The surface that this nanobody covered on the bacterial UPF0250 protein PN36_04485 combined one face of a helix, a largely hydrophobic stretch of strands ending at the C-terminus, and an acidic N-terminal loop. All structures and binding effects described here were predicted by computer, and none was measured at the bench.

Target sequence: MNDEDIDLFDFPCEFSLKVMGKSADDFEVLIVKIVRRHCQDLGAVTTRSSKGGKYMSVTVAITAQSRIQLDALYTELSGHERVVMVL

Starting nanobody, numbered sequentially rather than by an antibody scheme: QVQLQESGGGLVEAGGSLRLSCLGSGLISSFYAVGWFRQAPGKEREFVASINRSGDKTNYADSVKGRFTISRDNAKNTVYLQMSSLKPEDTAVYYCAGVTSGFGLVWGQGTQVTVSS

Predicted structure:
Amino acid sequence: MNDEDIDLFDFPCEFSLKVMGKSADDFEVLIVKIVRRHCQDLGAVTTRSSKGGKYMSVTVAITAQSRIQLDALYTELSGHERVVMVL
Amino acid sequence: QVQLQESGGGLVEAGGSLRLSCLGSGLISSFYAVGWFRQAPGKEREFVASINRSGDKTNYADSVKGRFTISRDNAKNTVYLQMSSLKPEDTAVYYCAGVTSGFGLVWGQGTQVTVSS
């Protein structure tokens, strides 16, 4: 993992993260809870189901304060057992 | 300016195998996760498989479990999708995608896989 070349972002910046998982009634709440541990200022939260209903995605607008914050958030999400992909 | 480039698609008989490659123009290890998606004509793009940065967590769509294997080789800067026991319904354009802290969301251009019966 080579993160030292991060000057392509000017923080704070608006960032939209999309988190996919298997459909479940508690998935949106789970994702929002994780994101709130890293970010205080959540914007819009949008949830969408796949055709067939097997997967859902939660899109959370955030204001990212630093690369360290984004790295921690994406690392936790991408490693979470309920998460199949982060976009 | 990281880019992803797919290769390895083609025409294959049902029951056959293909290996797709996703090559990064920058370090693929800088992606928090890399995933494969596919899109058949007239259908929405659907998730196929994903692998996290350390390689210890993989996910598969139910339709491909047991037939497809995602892996990564950081020395070759590449993520692979090994596809076996291919079916005509696997016919699609396959895309790799991921998110990095430096460039946000990145999609490849896609590689066509066609499975004949």

In the starting model, the binder's Y32, in CDR1, lay against D71 and Y74 of the target helix. CDR2 met the target's following loop and final strand, while framework residues F37 and F47 covered target M20, Y55, V84, M85 and L87. CDR3 reached target L8, Y74 and L87. This nanobody was the first working design, meaning the best so far, against which each new design was judged.

S50A, in CDR2, ranked worse than the working design. The serine had formed a hydrogen bond with the backbone of target V84, whereas alanine, lacking the hydroxyl, simply rested against target M85. That small nonpolar contact was apparently a poor exchange for a bond to the strand, and serine stayed.

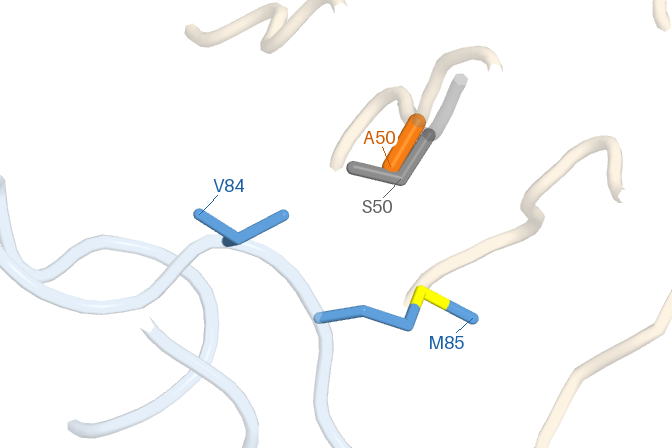
S50A beside target V84 and M85, with the old side chain in gray, the new one in orange and target residues in blue. The close-ups each come from a single predicted structure, whose polar contacts are dashed; the description keeps to bonds found in a majority of the models.

V99F, in CDR3, was predicted to be harmless but no improvement, and it was not adopted. Valine touched target Y74 and L87, and the larger phenylalanine extended to F9 and F15 as well. An aromatic ring suited these hydrophobic neighbors chemically, yet the wider contact brought no advantage by itself.

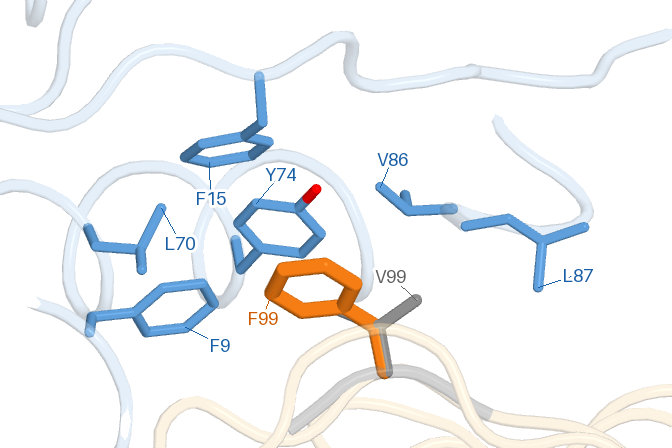
V99F among target F9, F15, Y74 and L87.

With K57R, in CDR2, the nanobody scored about level with the working design, which remained unchanged. Lysine had hydrogen-bonded to the backbone of target H80 and V83, and arginine bonded to that of G79, H80 and E81. Both long, positive side chains lay along the same loop, so one probably did much the same job as the other.

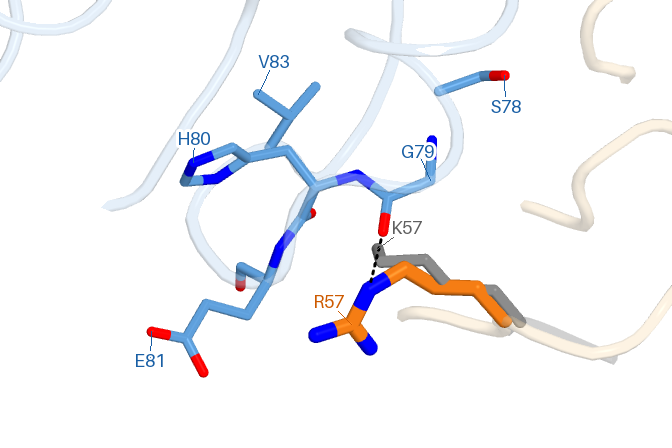
K57R beside target G79, H80, E81 and V83.

S29F/Y32Q/S101W, spanning CDR1 and CDR3, scored far below the working design. Beforehand, binder S29 had no stable partner, Y32 hydrogen-bonded to target D71 and lay against Y74, and binder S101 only grazed target I6, F9, R67 and D71. The altered nanobody could not be placed reliably on the target. Losing the tyrosine or adding bulky rings might have been responsible, but the three substitutions could not be separated.

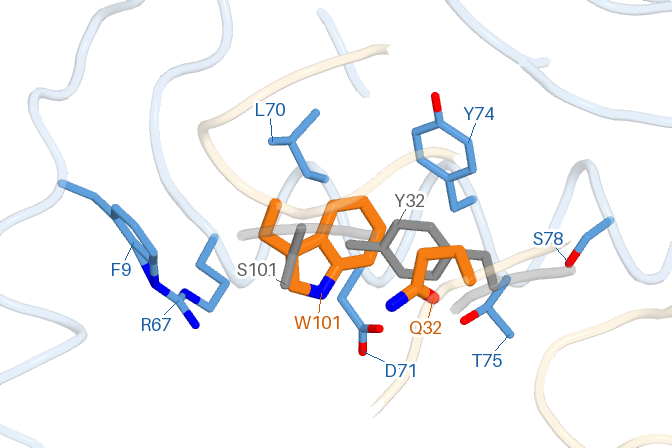
S101W and Y32Q near target F9, R67, D71 and Y74.

The CDR2 substitution R53F was predicted to be harmful. Neither the arginine nor the phenylalanine held a lasting contact with the target, so the contacts did not explain the result. Arginine was retained.

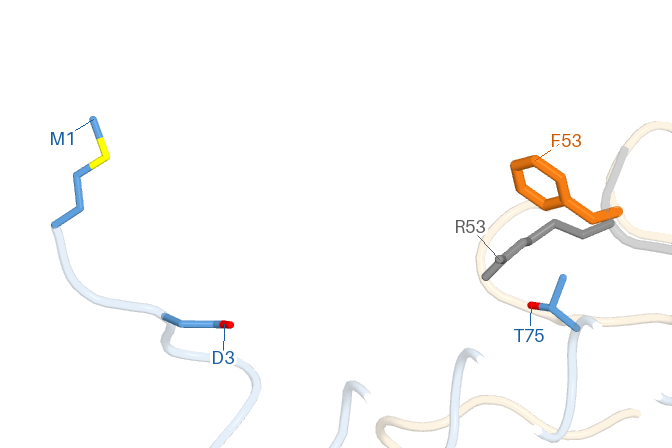
R53F with target M1, D3 and T75.

A33N/V99F/G102R ranked better and became the working design. In CDR1, alanine had only touched target M85. Asparagine kept that contact, reached S78 and hydrogen-bonded to the backbone of V86. In CDR3, F99 added target F15 to valine's contacts, while R102 replaced a glycine that had brushed target L8 and F9, bringing a positive charge near the target's own R67. Elsewhere, binder S101 gained a hydrogen bond to target D71, and binder F37 lost touch with target L87. Since V99F alone had changed little, the new backbone bond was a plausible source of the gain, although the credit belonged to the combination.

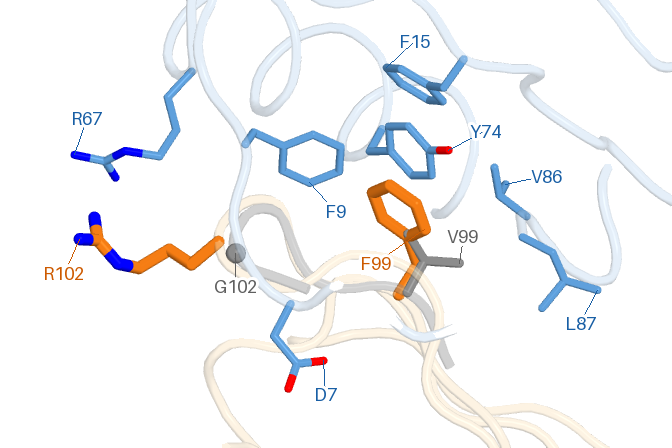
V99F and G102R with target D7, F15, R67, Y74 and L87.

Y32G scored below this working design. Removing the CDR1 side chain took away its packing against target D71 and Y74 and its hydrogen bond to D71, leaving a bond from the glycine backbone to Y74. Framework contacts also rearranged, and the salt bridge from binder D62 to target K22 disappeared. A backbone bond seemed unable to stand in for a ring lying on the helix.

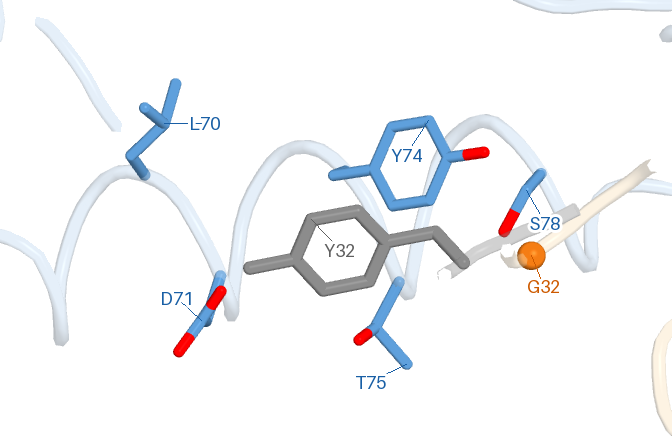
Y32G beside target L70, D71, Y74 and T75.

S101R, in CDR3, scored above the working design and was carried forward. Serine had touched target L70 and hydrogen-bonded to D71. Arginine formed salt bridges with target E4, D7 and D71 while lying against L70 and Y74. Its length and charge probably suited a spot where the acidic loop met the helix, even with target R67 nearby. Binder R53 also gained a salt bridge to target D71, and binder F47 and N52 picked up target M20 and S78, respectively. In exchange, binder N33 left S78, and binder K57 lost its bonds to the backbone of target H80 and V83.

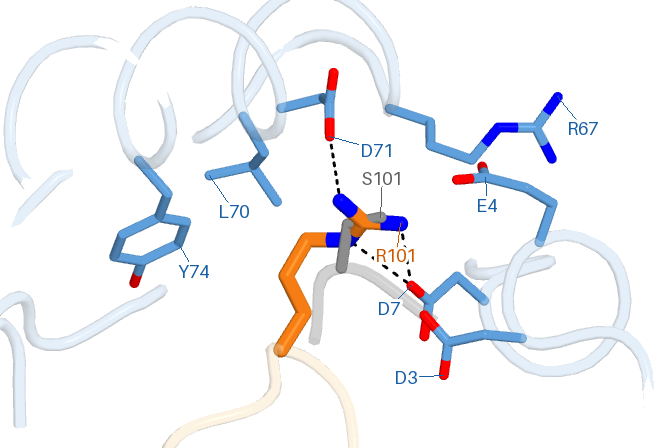
S101R among target E4, D7, L70, D71 and Y74.

At the base of CDR3, A97Y was predicted to be very harmful. Alanine had scarcely reached target M85, and tyrosine packed against it. However, binder N33 lost its own contact with M85, binder N59 lost a hydrogen bond to the backbone of target V84, and binder E44 no longer packed against target K51. The large ring may have displaced its neighbors, a cost that a new bond from binder K57 to the backbone of target E81 did not offset.

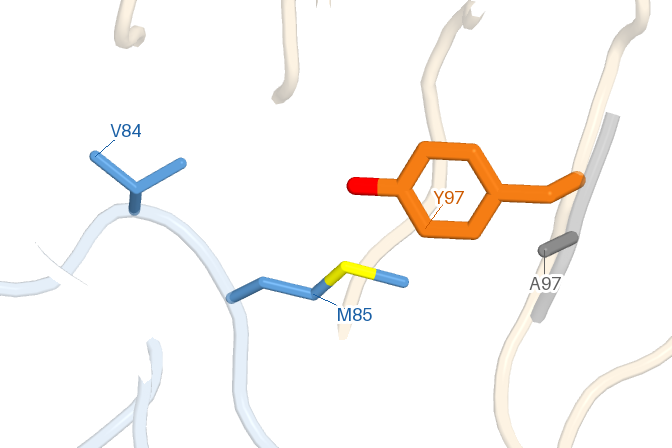
A97Y next to target V84 and M85.

S30N/N33M/S50V ranked far worse than the working design, and no dependable model of the complex emerged. Binder S30 had only skimmed target D3, but N33 and S50 had hydrogen-bonded to the backbone of target V86 and V84. Methionine and valine side chains could not replace those bonds. This was a likely cause, consistent with S50A, though the share of each substitution remained unknown.

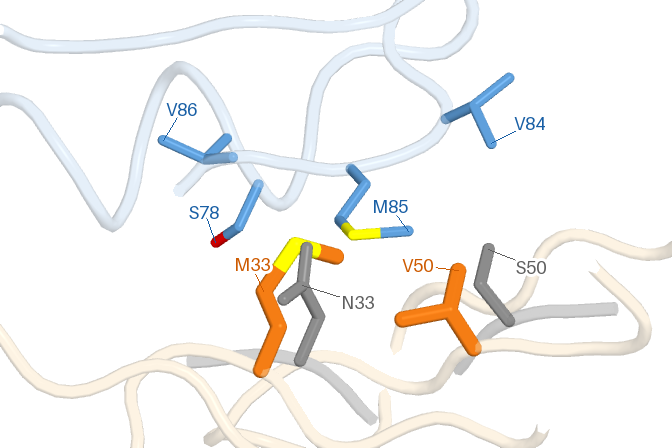
N33M and S50V with target S78, V84, M85 and V86.

Y32K scored far below the working design. The tyrosine had engaged target D71 and Y74, and with lysine the nanobody's position became uncertain. A positive charge beside D71 might have looked attractive, but a flexible chain presumably could not reproduce the flat ring and the hydroxyl it held in place.

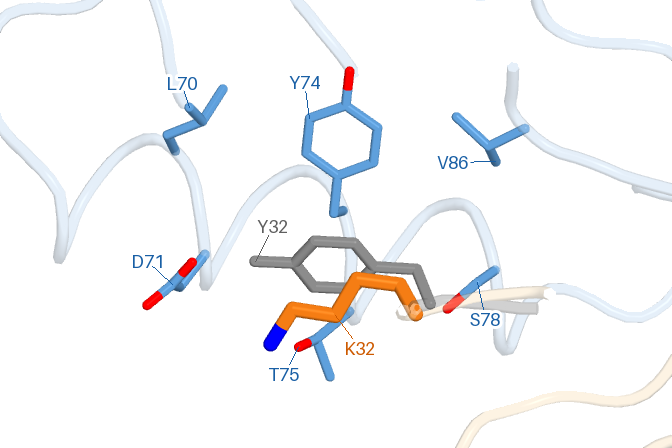
Y32K near target D71, Y74, T75 and S78.

A97G was predicted to be harmful, so alanine remained at this CDR3 position. Both residues made only marginal contact with target M85, and the differences arose elsewhere. Binder R53 lost its links to target D71 and T75, and binder N52 left target S78, although other contacts appeared, including a salt bridge from binder E44 to target R48. Glycine may have loosened the base of the loop, but its own contacts offered no explanation.

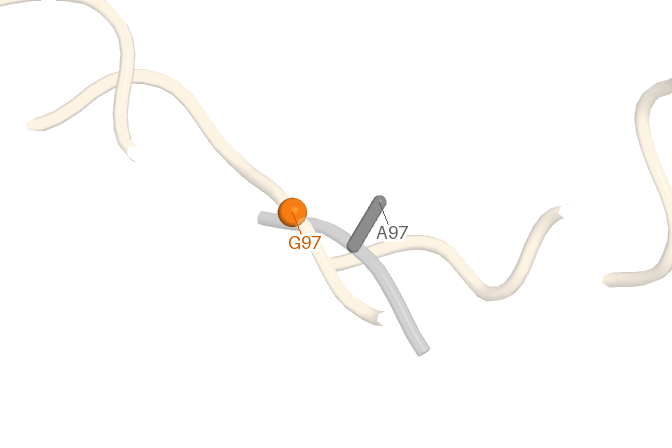
A97G, with no target residue close enough to be drawn.

K57N, in CDR2, ranked better and joined the working design. By this stage the lysine merely leaned on target G79 and E81. Asparagine kept the G79 contact and hydrogen-bonded to the backbone of target S78, H80 and V83. Binder N52 also gained a bond to the S78 backbone, while binder N59 lost its bond to that of target V84. A short amide, able to both donate and accept hydrogen bonds, seemed to fit the end of the helix better than a long cation. Arginine had brought no gain here, albeit in an earlier background.

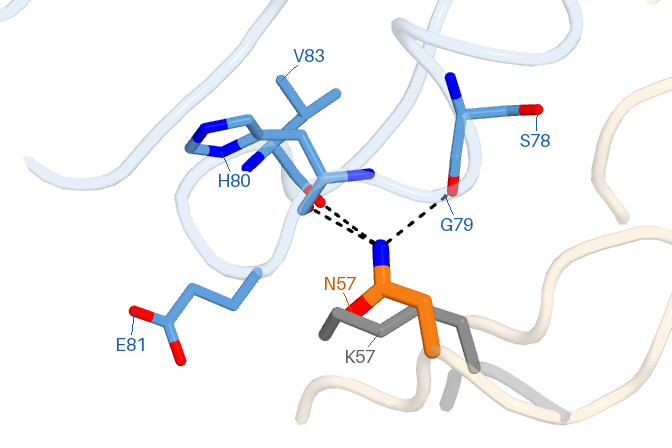
K57N beside target S78, G79, H80 and V83.

The CDR3 substitution R102L ranked about the same as the working design and was not kept. Arginine had bonded to the backbone of target D3 and rested on L8, and leucine preserved only the L8 contact. The salt bridge from binder R53 to target D71 also vanished. Neither that bridge nor the charge at binder position 102 therefore appeared essential.

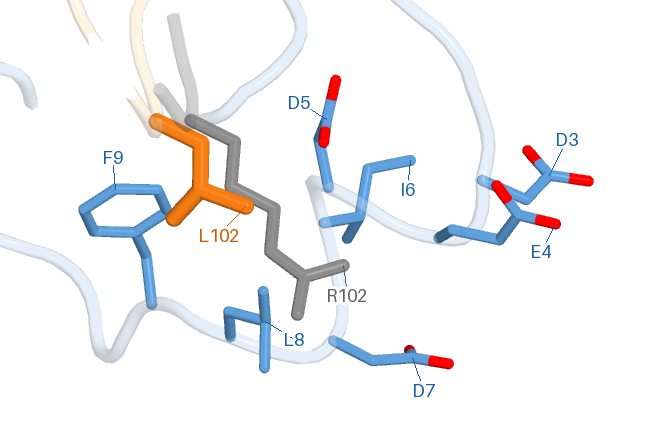
R102L along target D3, E4, D7 and L8.

Y32W was predicted to be strongly harmful. Tryptophan still covered target D71 and Y74 and reached T75 too, but it lacked the tyrosine's hydrogen bond to D71. Binder R101 acquired contacts with target F9 and F15, and binder R53 lost its bridge to D71. Because R102L had shed that bridge without penalty, the missing hydroxyl or the larger ring was the likelier cause. Aromatic character alone was not enough.

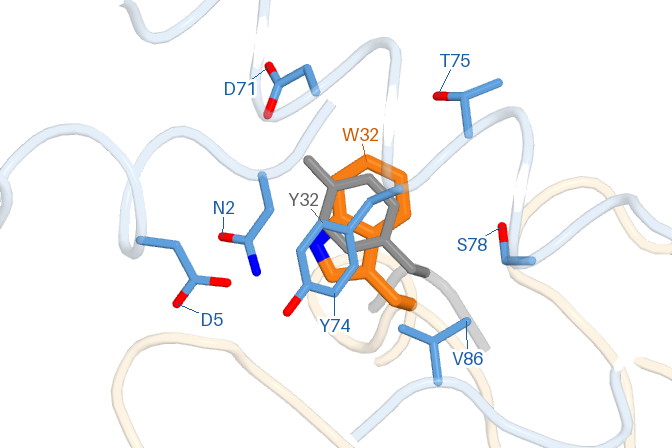
Y32W beside target D71, Y74 and T75.

G26L/Y32S/N59Y scored far below the working design and gave no trustworthy placement on the target. Binder G26 had been at the fringe, near target N2. Binder Y32 had sat on the helix, and N59 had bonded to the backbone of target V83 while touching V84. Serine was probably too short to take over from tyrosine, but the added bulk at the other two positions could also have contributed.

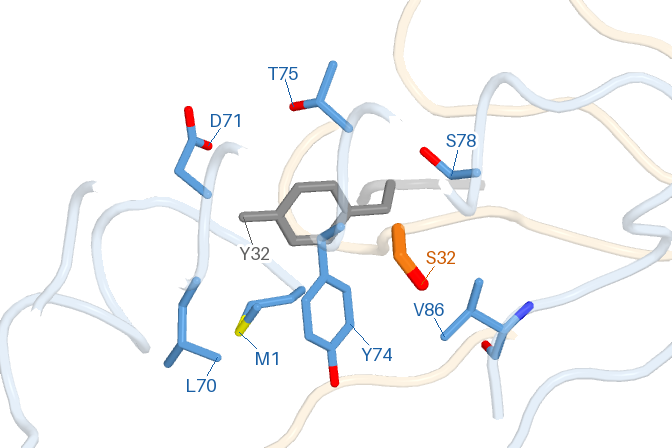
Y32S with target L70, D71, Y74 and T75.

With Y32R, the nanobody ranked far worse than the working design. The tyrosine's contacts with target D71 and Y74 gave way to a complex that could not be modelled with confidence. Arginine had paired with D71 from binder position 101, so the contrast suggested that a complementary charge helped only where the geometry also suited it.

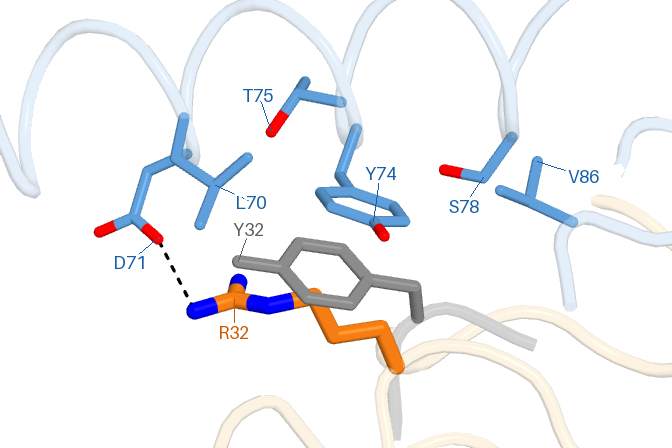
Y32R near target D71, Y74, S78 and V86.

N33L/F99Y/R102L scored far below the working design, and the nanobody shifted on the target. Binder L33 touched target S78 and M85 but lacked the asparagine's bond to the V86 backbone. Binder Y99 kept the phenylalanine's contacts with target Y74, V86 and L87 and added a hydrogen bond to Y74. Binder L102 lost the arginine's bond to target D3 and only brushed L8. As R102L alone had been harmless, suspicion fell on the lost bond at position 33 or the added hydroxyl at 99, though neither was tested separately.

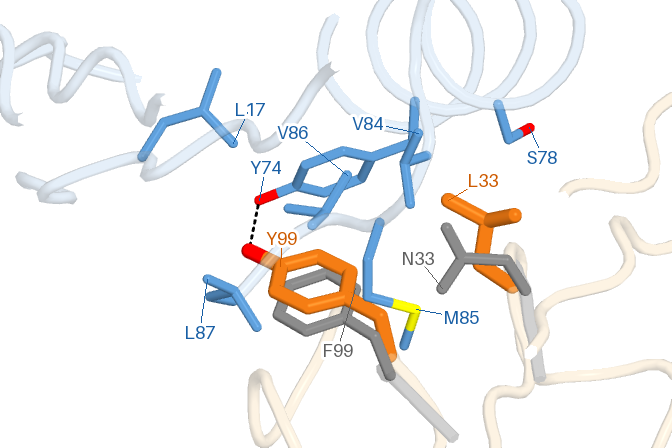
F99Y and N33L with target Y74, S78, M85, V86 and L87.

L27N, in CDR1, was predicted to be harmless, with no gain, and the working design stood. Leucine and asparagine each made only glancing contact with target N2, which probably explained why a switch from nonpolar to polar mattered so little.

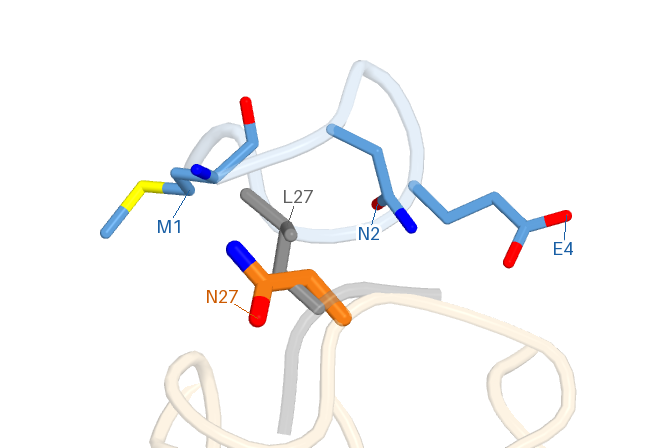
L27N near target M1, N2 and E4.

The best design overall carried A33N/K57N/V99F/S101R/G102R. It ranked far better than the starting nanobody, and its interface was modelled with confidence.

Final nanobody: QVQLQESGGGLVEAGGSLRLSCLGSGLISSFYNVGWFRQAPGKEREFVASINRSGDNTNYADSVKGRFTISRDNAKNTVYLQMSSLKPEDTAVYYCAGFTRRFGLVWGQGTQVTVSS

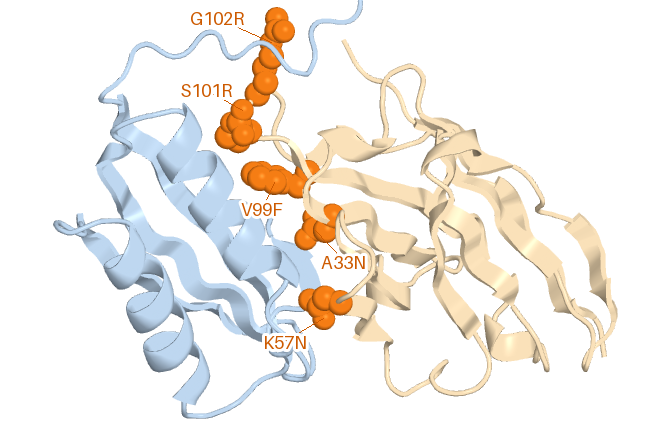
The whole final complex, with the target in pale blue, the binder in pale orange and side chains that differ from the start as orange spheres.

Against this target, the predictions favored a tyrosine at binder position 32, lying on target D71 and Y74, and an arginine at 101, linking the helix to the acidic loop. They also favored small polar side chains that could bond to the target backbone from S78 to V86, namely asparagine at binder positions 33 and 57 and serine at 50. Binder F37, F47 and F99 covered the surrounding hydrophobic surface, while positions 27 and 102 tolerated a change of character. The models argued against replacing binder Y32 with any residue tried, putting nonpolar side chains in place of N33 or S50, exchanging R53 for phenylalanine, and either enlarging A97 to tyrosine or trimming it to glycine.